Researcher: A tryptophan sits on a strand in the binding site of our target, the IrrE N-terminal-like domain-containing protein from Facklamia hominis.

The target sequence is: MLDKIKVGGIDYQIVLKDLDTRGDDKNGQQLGWCVMGDNLIEINEKIHKTRQDQTLIHELTHAMFFEAGLEDEEDLVNRLGLILYQVLKDNDFSWLRR

The starting nanobody is: QVQLQESGGGLVQAGDSLRLSCAASGRDASRYLIGWFRQAPGKEREFVAGISGSGRSTHYADFVKGRFTISRDNVKNTVYLQMNSLKPEDTAVYYCAAIRSSRISSREEHYKYWGQGTQVTVSS

Predicted structure:
């Protein structure tokens, strides 16, 4: 998994961490989150690798909206994040770096 | 970068309602996720409810579900906590707190900016 990603010129750190809320799991298992104020994305280390990858792209989508000055509504982020994940998985973009 | 001020606390009887307000000021105040916390004497501070910057996502602690409603008015940069069917167990200092994040957190250590608190006292 990446340990950092640049969004709008800002370096976000990516950290695997136990995000399960013990003693207060009534909030459910947290898959990940983005703390835009700290330039930080945390992904739950306890979930399957494929889910970690999808969750990273979901939180990246939050960061993209935030850095673009747009409101990051969860329904919109869910929908675009899933498509972005598939676009990134299904295509080779290395030609853009040449 | 955001400043928070609670208001609306007071002394009420069991079964009454109160509405707390959290006025936010500062740059991009409407983009902050707001959480309400409370602290009763001798107890740890605990999460009550949270709302996203847009107001479209909300989350409630189990002990207040169905009795409290969180909402926000981004024209006024104010978050409200409507507390109905109050019980003596709801007696506490209520704090609002802010963070810029993608999700509501029930953990107080995640919140960077805090109000001064407002006292709610519910007599039996």
């Amino acid at each position: 998994m990446l340990d950092k990603i640049k969004v709008g010129g800002i370096d976000y750190q990516i950290v695997l961490k136990d995000l399960d809320t013990r003693g207060d799991d009534k909030n459910g298992q947290q898959l990940g989150w983005c703390v835009m104020g700290d330039n930080l994305i945390e992904i739950n280390e306890k979930i399957h690798k494929t889910r970690q990858d999808q969750t990273l792209i979901h939180e990246l989508t939050h960061a993209m909206f935030f850095e673009a000055g747009l409101e990051d509504e969860e329904d919109l982020v869910n929908r675009l994040g899933l498509i972005l994940y598939q676009v990134l998985k299904d295509n080779d973009f290395s030609w853009l770096r040449r | 970068q955001v400043q928070l001020q609670e208001s609306g606390g007071g002394l009420v009887q069991a079964g009454d309602s109160l509405r707390l307000s959290c006025a936010a000021s500062g740059r991009d105040a409407s983009r902050y996720l707001i959480g309400w916390f409370r602290q009763a004497p001798g107890k740890e501070r605990e999460f009550v409810a949270g709302i996203s910057g847009s107001g479209r996502s909300t989350h409630y602690a189990d002990f207040v579900k169905g009795r409290f409603t969180i909402s926000r008015d981004n024209v006024k940069n104010t978050v409200y906590l409507q507390m109905n069917s109050l019980k003596p167990e709801d007696t506490a200092v209520y704090y609002c707190a802010a963070i810029r994040s993608s999700r509501i957190s029930s953990r107080e250590e995640h919140y960077k900016y805090w109000g001064q608190g407002t006292q709610v006292t519910v007599s039996s």

How does the binder meet that tryptophan?

Modeller: It is W33, numbering each chain sequentially rather than by an antibody scheme. The binder's CDR3 loop gathers around it and forms backbone hydrogen bonds with target C34, M36 and G37. CDR1 reaches target F66, and CDR2 lies against target E71 and E73. All structures and outcomes here are computed predictions, plausible but unverified by measurement.

Researcher: Is binding lower or higher after R100->L and S105->P in CDR3?

Modeller: Much higher, the model predicts. L100 keeps the arginine's backbone bonds to target M36 and G37 and its contact with F66, and now also fits against G37. P105 rests on target W33 as the serine did, while binder H59 loses a hydrogen bond to target N27. Leucine may suit this nonpolar patch better and proline may stiffen the loop, but their effects cannot be separated. This design becomes the reference, on which further mutations are made.

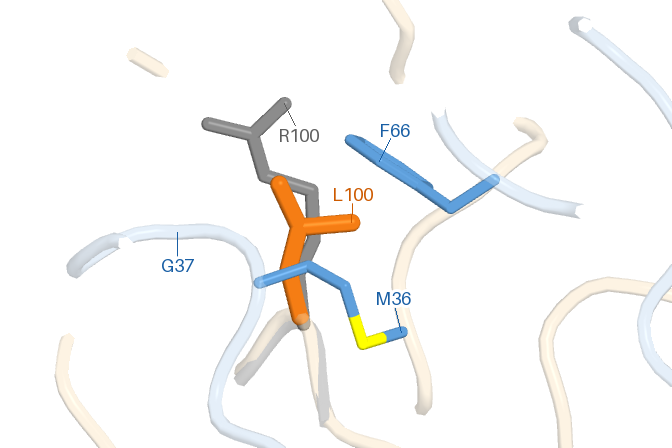
R100->L beside target M36, G37 and F66, with the old side chain gray, the new one orange and target residues blue. Here and below, any dashes link polar atoms that lie close in one sampled model; some don't hold up in repeat predictions, and the text doesn't count them.

Researcher: What do G53->S in CDR2 and S106->E in CDR3 do to affinity?

Modeller: Nothing meaningful; predicted affinity holds steady. Position 53 goes from no stable contact to grazing target D72. Binder S106 only brushes target D24 and D25, and glutamate brushes D24. Both positions seem peripheral, and neither mutation is kept.

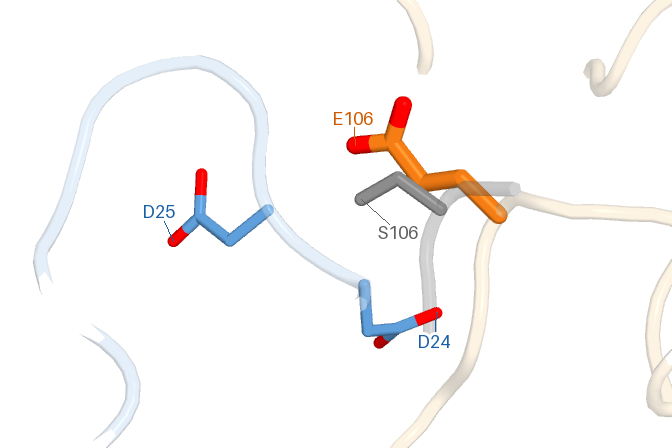
S106->E near target D24 and D25.

Researcher: Would you expect R31->L in CDR1 and S102->R in CDR3 to help the binder engage?

Modeller: No, they are expected to hinder it severely. In the reference, binder R31 lies against target F66 and G69 and hydrogen-bonds to the F66 backbone. Binder S102 nestles against target C34 and H62, hydrogen-bonding to E59 and the C34 backbone. Arginine may be too large there, but the mutant cannot be placed reliably, and either change could be responsible. The reference stands.

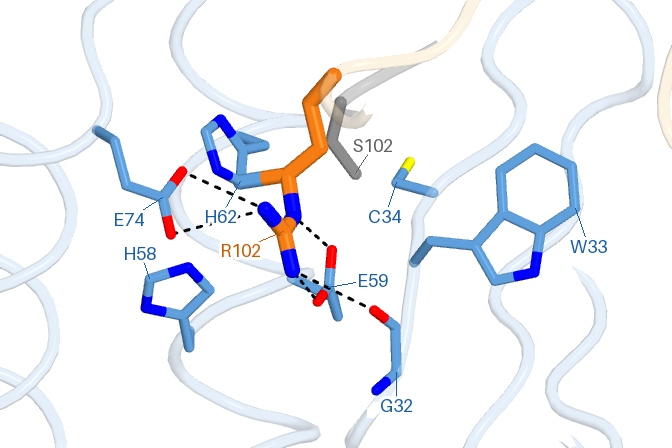
S102->R among target C34, H58, E59 and H62.

Researcher: Is binding lower or higher with S102->G and S106->E?

Modeller: Far lower in the prediction, with no dependable bound structure, so both are dropped. S106->E was tolerated alongside G53->S, which casts suspicion on position 102. Glycine lacks the hydroxyl that serine offers target E59, and it may also loosen the loop.

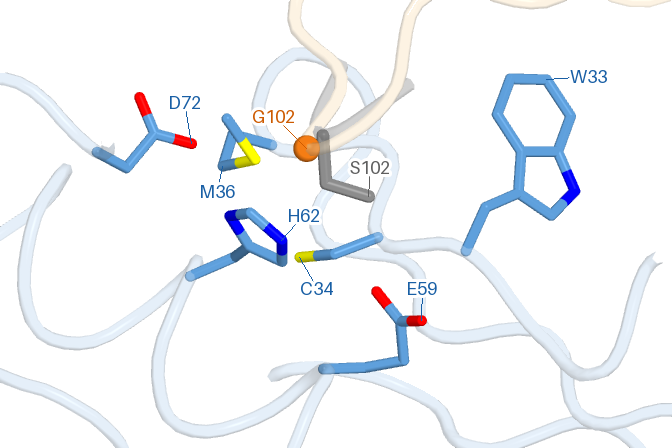
S102->G with target C34, E59 and H62.

Researcher: What does R31->E alone do to affinity?

Modeller: It lowers predicted affinity. Glutamate only skims target F66, giving up the arginine's backbone hydrogen bond and its contact with G69. A shorter, negative side chain probably suits this acidic part of the target poorly. New contacts from binder R103 to target Q29 and binder I104 to target N27 do not compensate, so R31 stays.

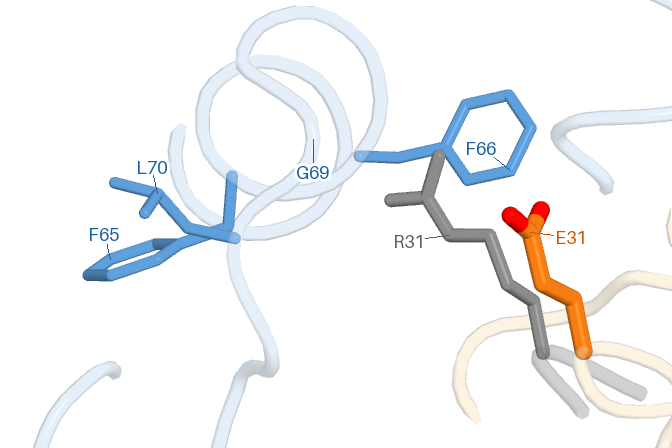
R31->E beside target F65, F66, G69 and L70.

Researcher: Should L100->I with S106->V help engagement?

Modeller: No, modelled engagement seems unaffected. Isoleucine preserves the backbone bonds and the contact with target F66, leaning on M36 in place of G37. Valine loses the faint contacts of binder S106. Elsewhere, binder S54 gains a hydrogen bond to target E71, and binder R107 leaves target G23. Either aliphatic side chain appears acceptable at 100, and the reference is unchanged.

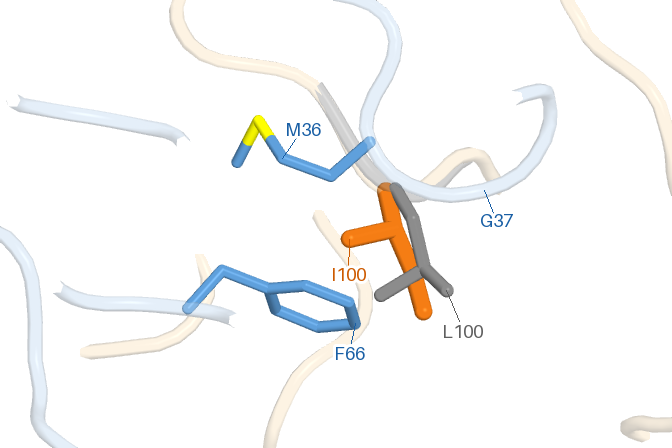
L100->I next to target M36, G37 and F66.

Researcher: Does binding fall or rise after L100->Y and K112->L, both in CDR3?

Modeller: It is predicted to fall sharply, and no trustworthy complex emerges. Leucine cannot form the salt bridge that binder K112 makes with target D38, and tyrosine may crowd the spot by target G37 and F66. Either could explain the loss, and neither is kept.

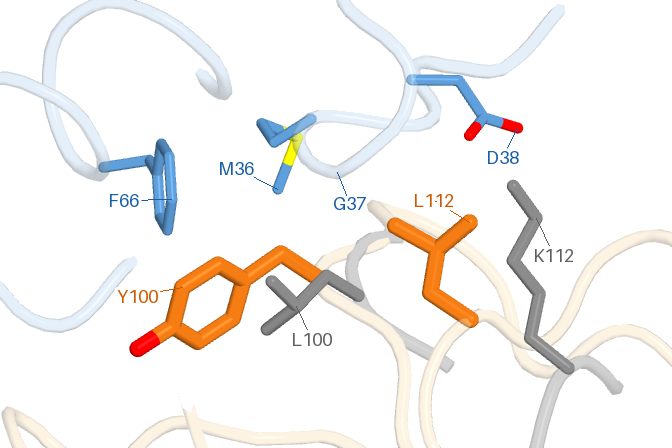
L100->Y and K112->L with target M36, G37, D38 and F66.

Researcher: What does S102->W do by itself?

Modeller: It greatly lowers predicted affinity, so serine stays. The model finds no convincing placement, leaving no new contacts to inspect. The likely reading is that the space by target C34, E59 and H62 needs a small hydrogen-bonding side chain. Tryptophan and arginine would overfill it, while glycine would leave it unsatisfied.

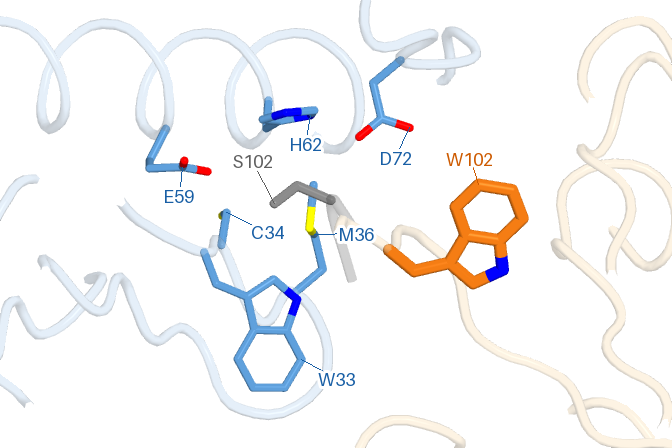
S102->W among target W33, C34, E59 and H62.

Researcher: Would you expect S101->A and R103->G in CDR3 to help?

Modeller: No, the prediction is that they hinder engagement. A101 keeps the serine's contact with target W33 and adds V35. G103, however, has no lasting contact, whereas arginine lay on target W33, bonded to the G32 backbone and paired with E59. Those losses suggest that removing the arginine is the costly part. This design is set aside.

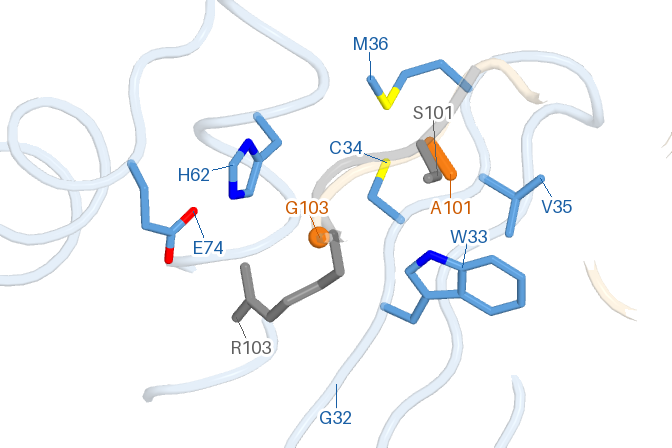
S101->A and R103->G along target G32, W33, C34 and V35.

Researcher: Is binding lower or higher after R31->N and S101->D?

Modeller: Much lower, as computed, and the binder's position becomes uncertain. Asparagine may not reach target F66 and G69 as arginine does, and aspartate brings a charge to where serine touched the ring of target W33. The blame cannot be divided, and the reference holds.

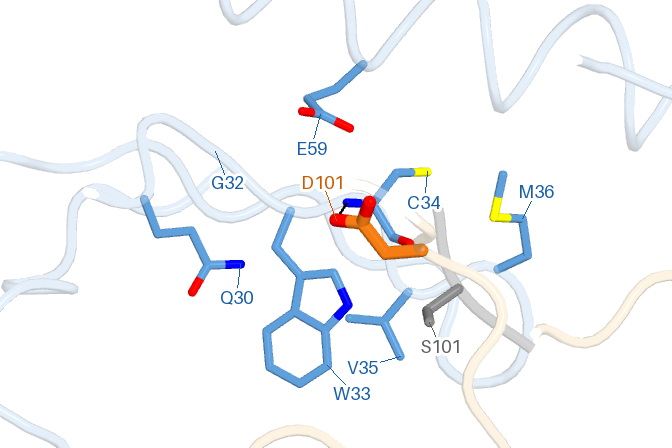
S101->D near target W33, C34 and V35.

Researcher: How do R31->G and S102->Y affect affinity?

Modeller: They cut predicted affinity heavily, leaving no credible bound arrangement. Glycine removes the side chain that met target F66 and G69. Tyrosine probably cannot fit the serine's place by target E59 and H62, in line with the tryptophan result. Neither carries forward.

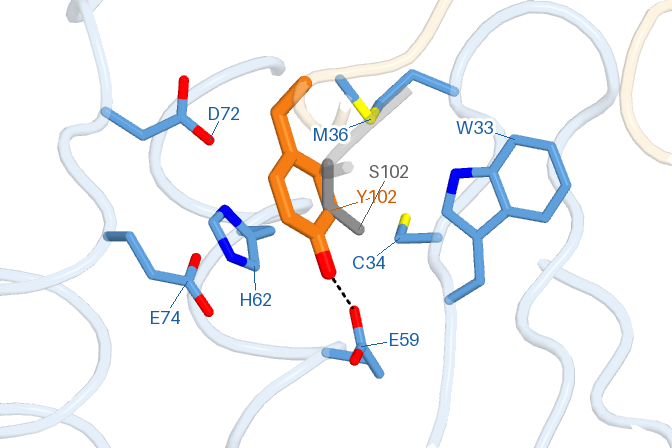
S102->Y with target C34, E59 and H62.

Researcher: Would G53->S with H110->D in CDR3 help the binder engage?

Modeller: Yes, it is expected to help. D110 touches target W33 as histidine did and adds a salt bridge to target R22, despite the like charge of target D24 nearby. S53 again only grazes target D72, so the salt bridge is the likelier cause.

The surroundings shift too. Binder L100 gains contact with target M36, binder I99 leaves target W33, and binder S101 trades its packing against that ring for a hydrogen bond. Binder R107 leaves target G23 and comes near the positive R22. Both mutations enter the reference.

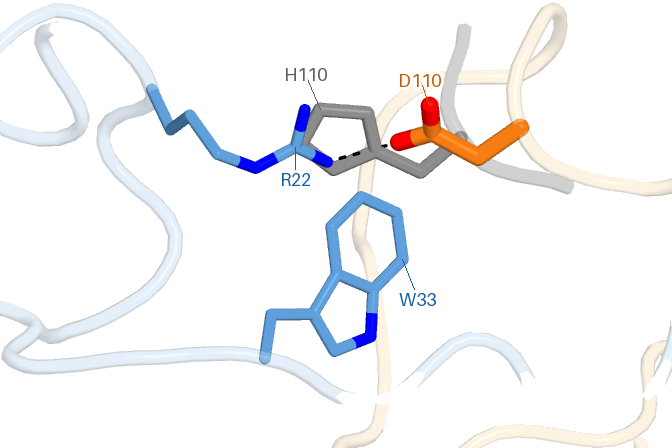
H110->D beside target R22 and W33.

Researcher: Is binding lower or higher after S101->A alone?

Modeller: Higher, by prediction. Alanine replaces the serine's hydrogen bond to target W33 with nonpolar contact, and binder I99 returns to the ring. Binder R103 gains a salt bridge to target D24, though it also nears target R22. A small nonpolar group seems to suit this spot, which supports blaming R103->G for the earlier pair's decline. A101 joins the reference.

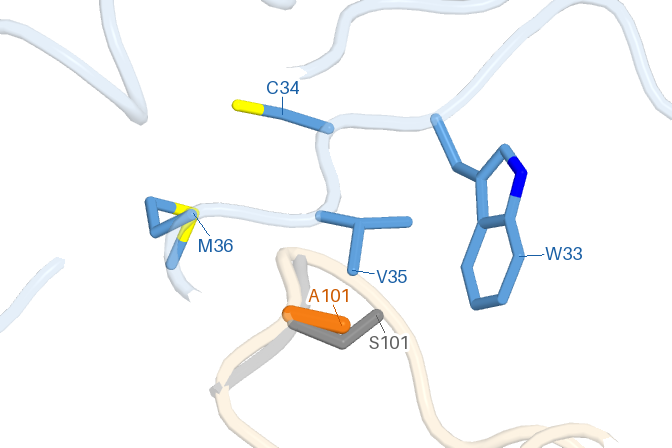
S101->A alongside target W33, C34, V35 and M36.

Researcher: What do R103->Y and D110->H do to affinity?

Modeller: They lower modelled affinity by a wide margin. Tyrosine still lies against target Q30 and W33, but loses the arginine's salt bridges to D24 and D25 and its hydrogen bond to Q30. Histidine touches target W33 and R22, with a hydrogen bond to R22 in place of the salt bridge. Binder I99 also loses target V35. Ring contacts apparently cannot replace the charge pairs, so the reference remains.

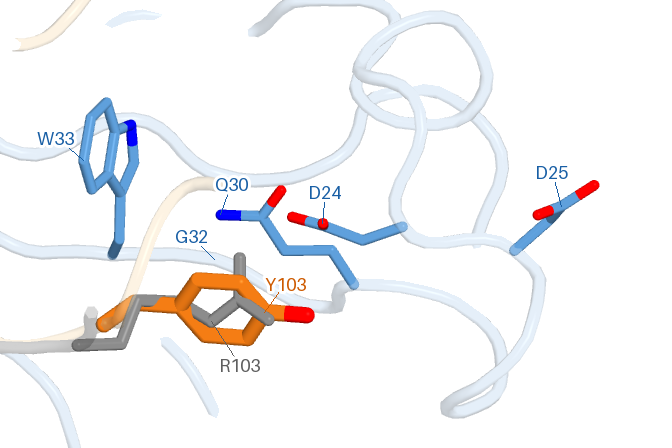
R103->Y near target D24, D25, Q30 and W33.

Researcher: Would you expect D110->S to help?

Modeller: No, it is predicted to weaken engagement. Serine loses the salt bridge to target R22 and only brushes D24 and W33. Any relief of repulsion from D24 seems insufficient, even with a new hydrogen bond from binder S106 to that residue's backbone. Aspartate stays.

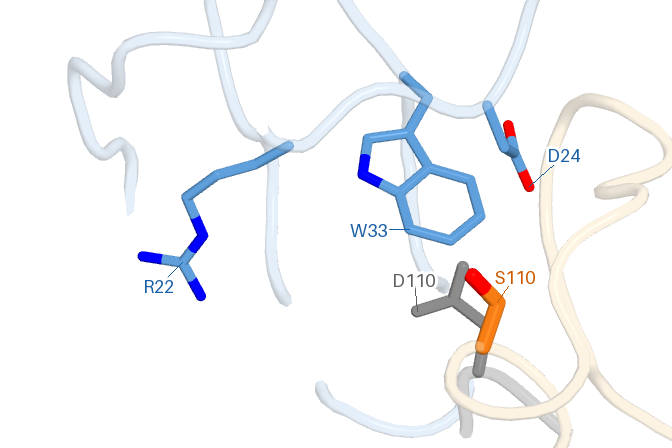
D110->S with target R22, D24 and W33.

Researcher: Is binding lower or higher after D110->A?

Modeller: Lower, according to the model. Alanine cannot pair with target R22 and hardly reaches W33. Binder R103 shifts, exchanging its bonds to target D24 and Q30 for bonds to G32, E59 and E74, without making up the loss. Together with the serine result, this argues for the aspartate's negative charge, and D110 is retained.

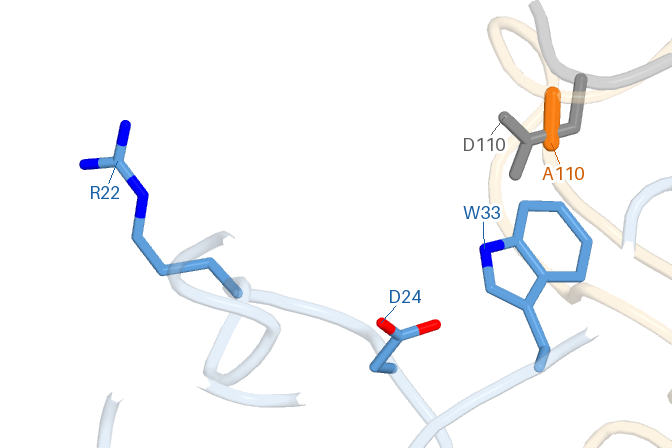
D110->A beside target R22, D24 and W33.

Researcher: Which design is best overall?

Modeller: The one carrying G53->S, R100->L, S101->A, S105->P and H110->D. It is predicted to bind far better than the starting nanobody, and its interface is modelled with confidence.

Its sequence is: QVQLQESGGGLVQAGDSLRLSCAASGRDASRYLIGWFRQAPGKEREFVAGISSSGRSTHYADFVKGRFTISRDNVKNTVYLQMNSLKPEDTAVYYCAAILASRIPSREEDYKYWGQGTQVTVSS

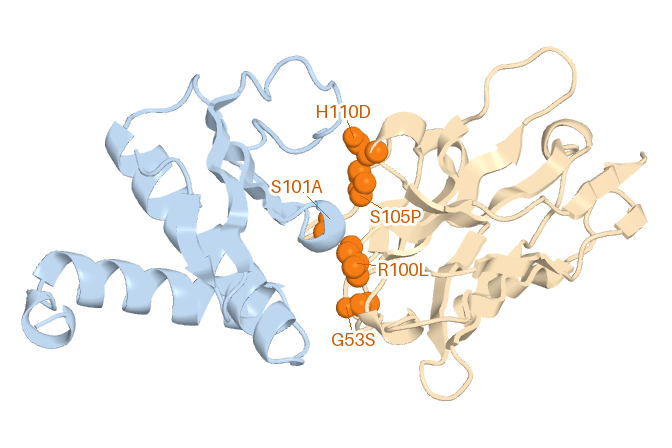
The whole final complex, with the target pale blue, the binder pale orange and side chains that differ from the start as orange spheres.

Researcher: What does this target want from a binder?

Modeller: The predictions favor a CDR3 that bonds to the backbone of target C34, M36 and G37 while enclosing W33. On the binder, that means leucine or isoleucine at 100 against target F66, alanine at 101 against the tryptophan, and serine at 102 beside target E59 and H62. Binder I99 and P105 also line the tryptophan, though their separate contributions are unknown.

Around this core, they favor complementary charges: aspartate at 110 for target R22, and arginine at 103 for the nearby acidic residues. Arginine at 31 is worth keeping against target F66 and G69, and probably lysine at 112 for target D38. Binder positions 53 and 106 appear more forgiving.

The model argues against bulk at 102, glutamate at 31 and small neutral residues at 110. With less certainty, because they come paired with other mutations, it also disfavors glycine at 102, tyrosine at 100, aspartate at 101 and removing the positive charge at 103 or 112.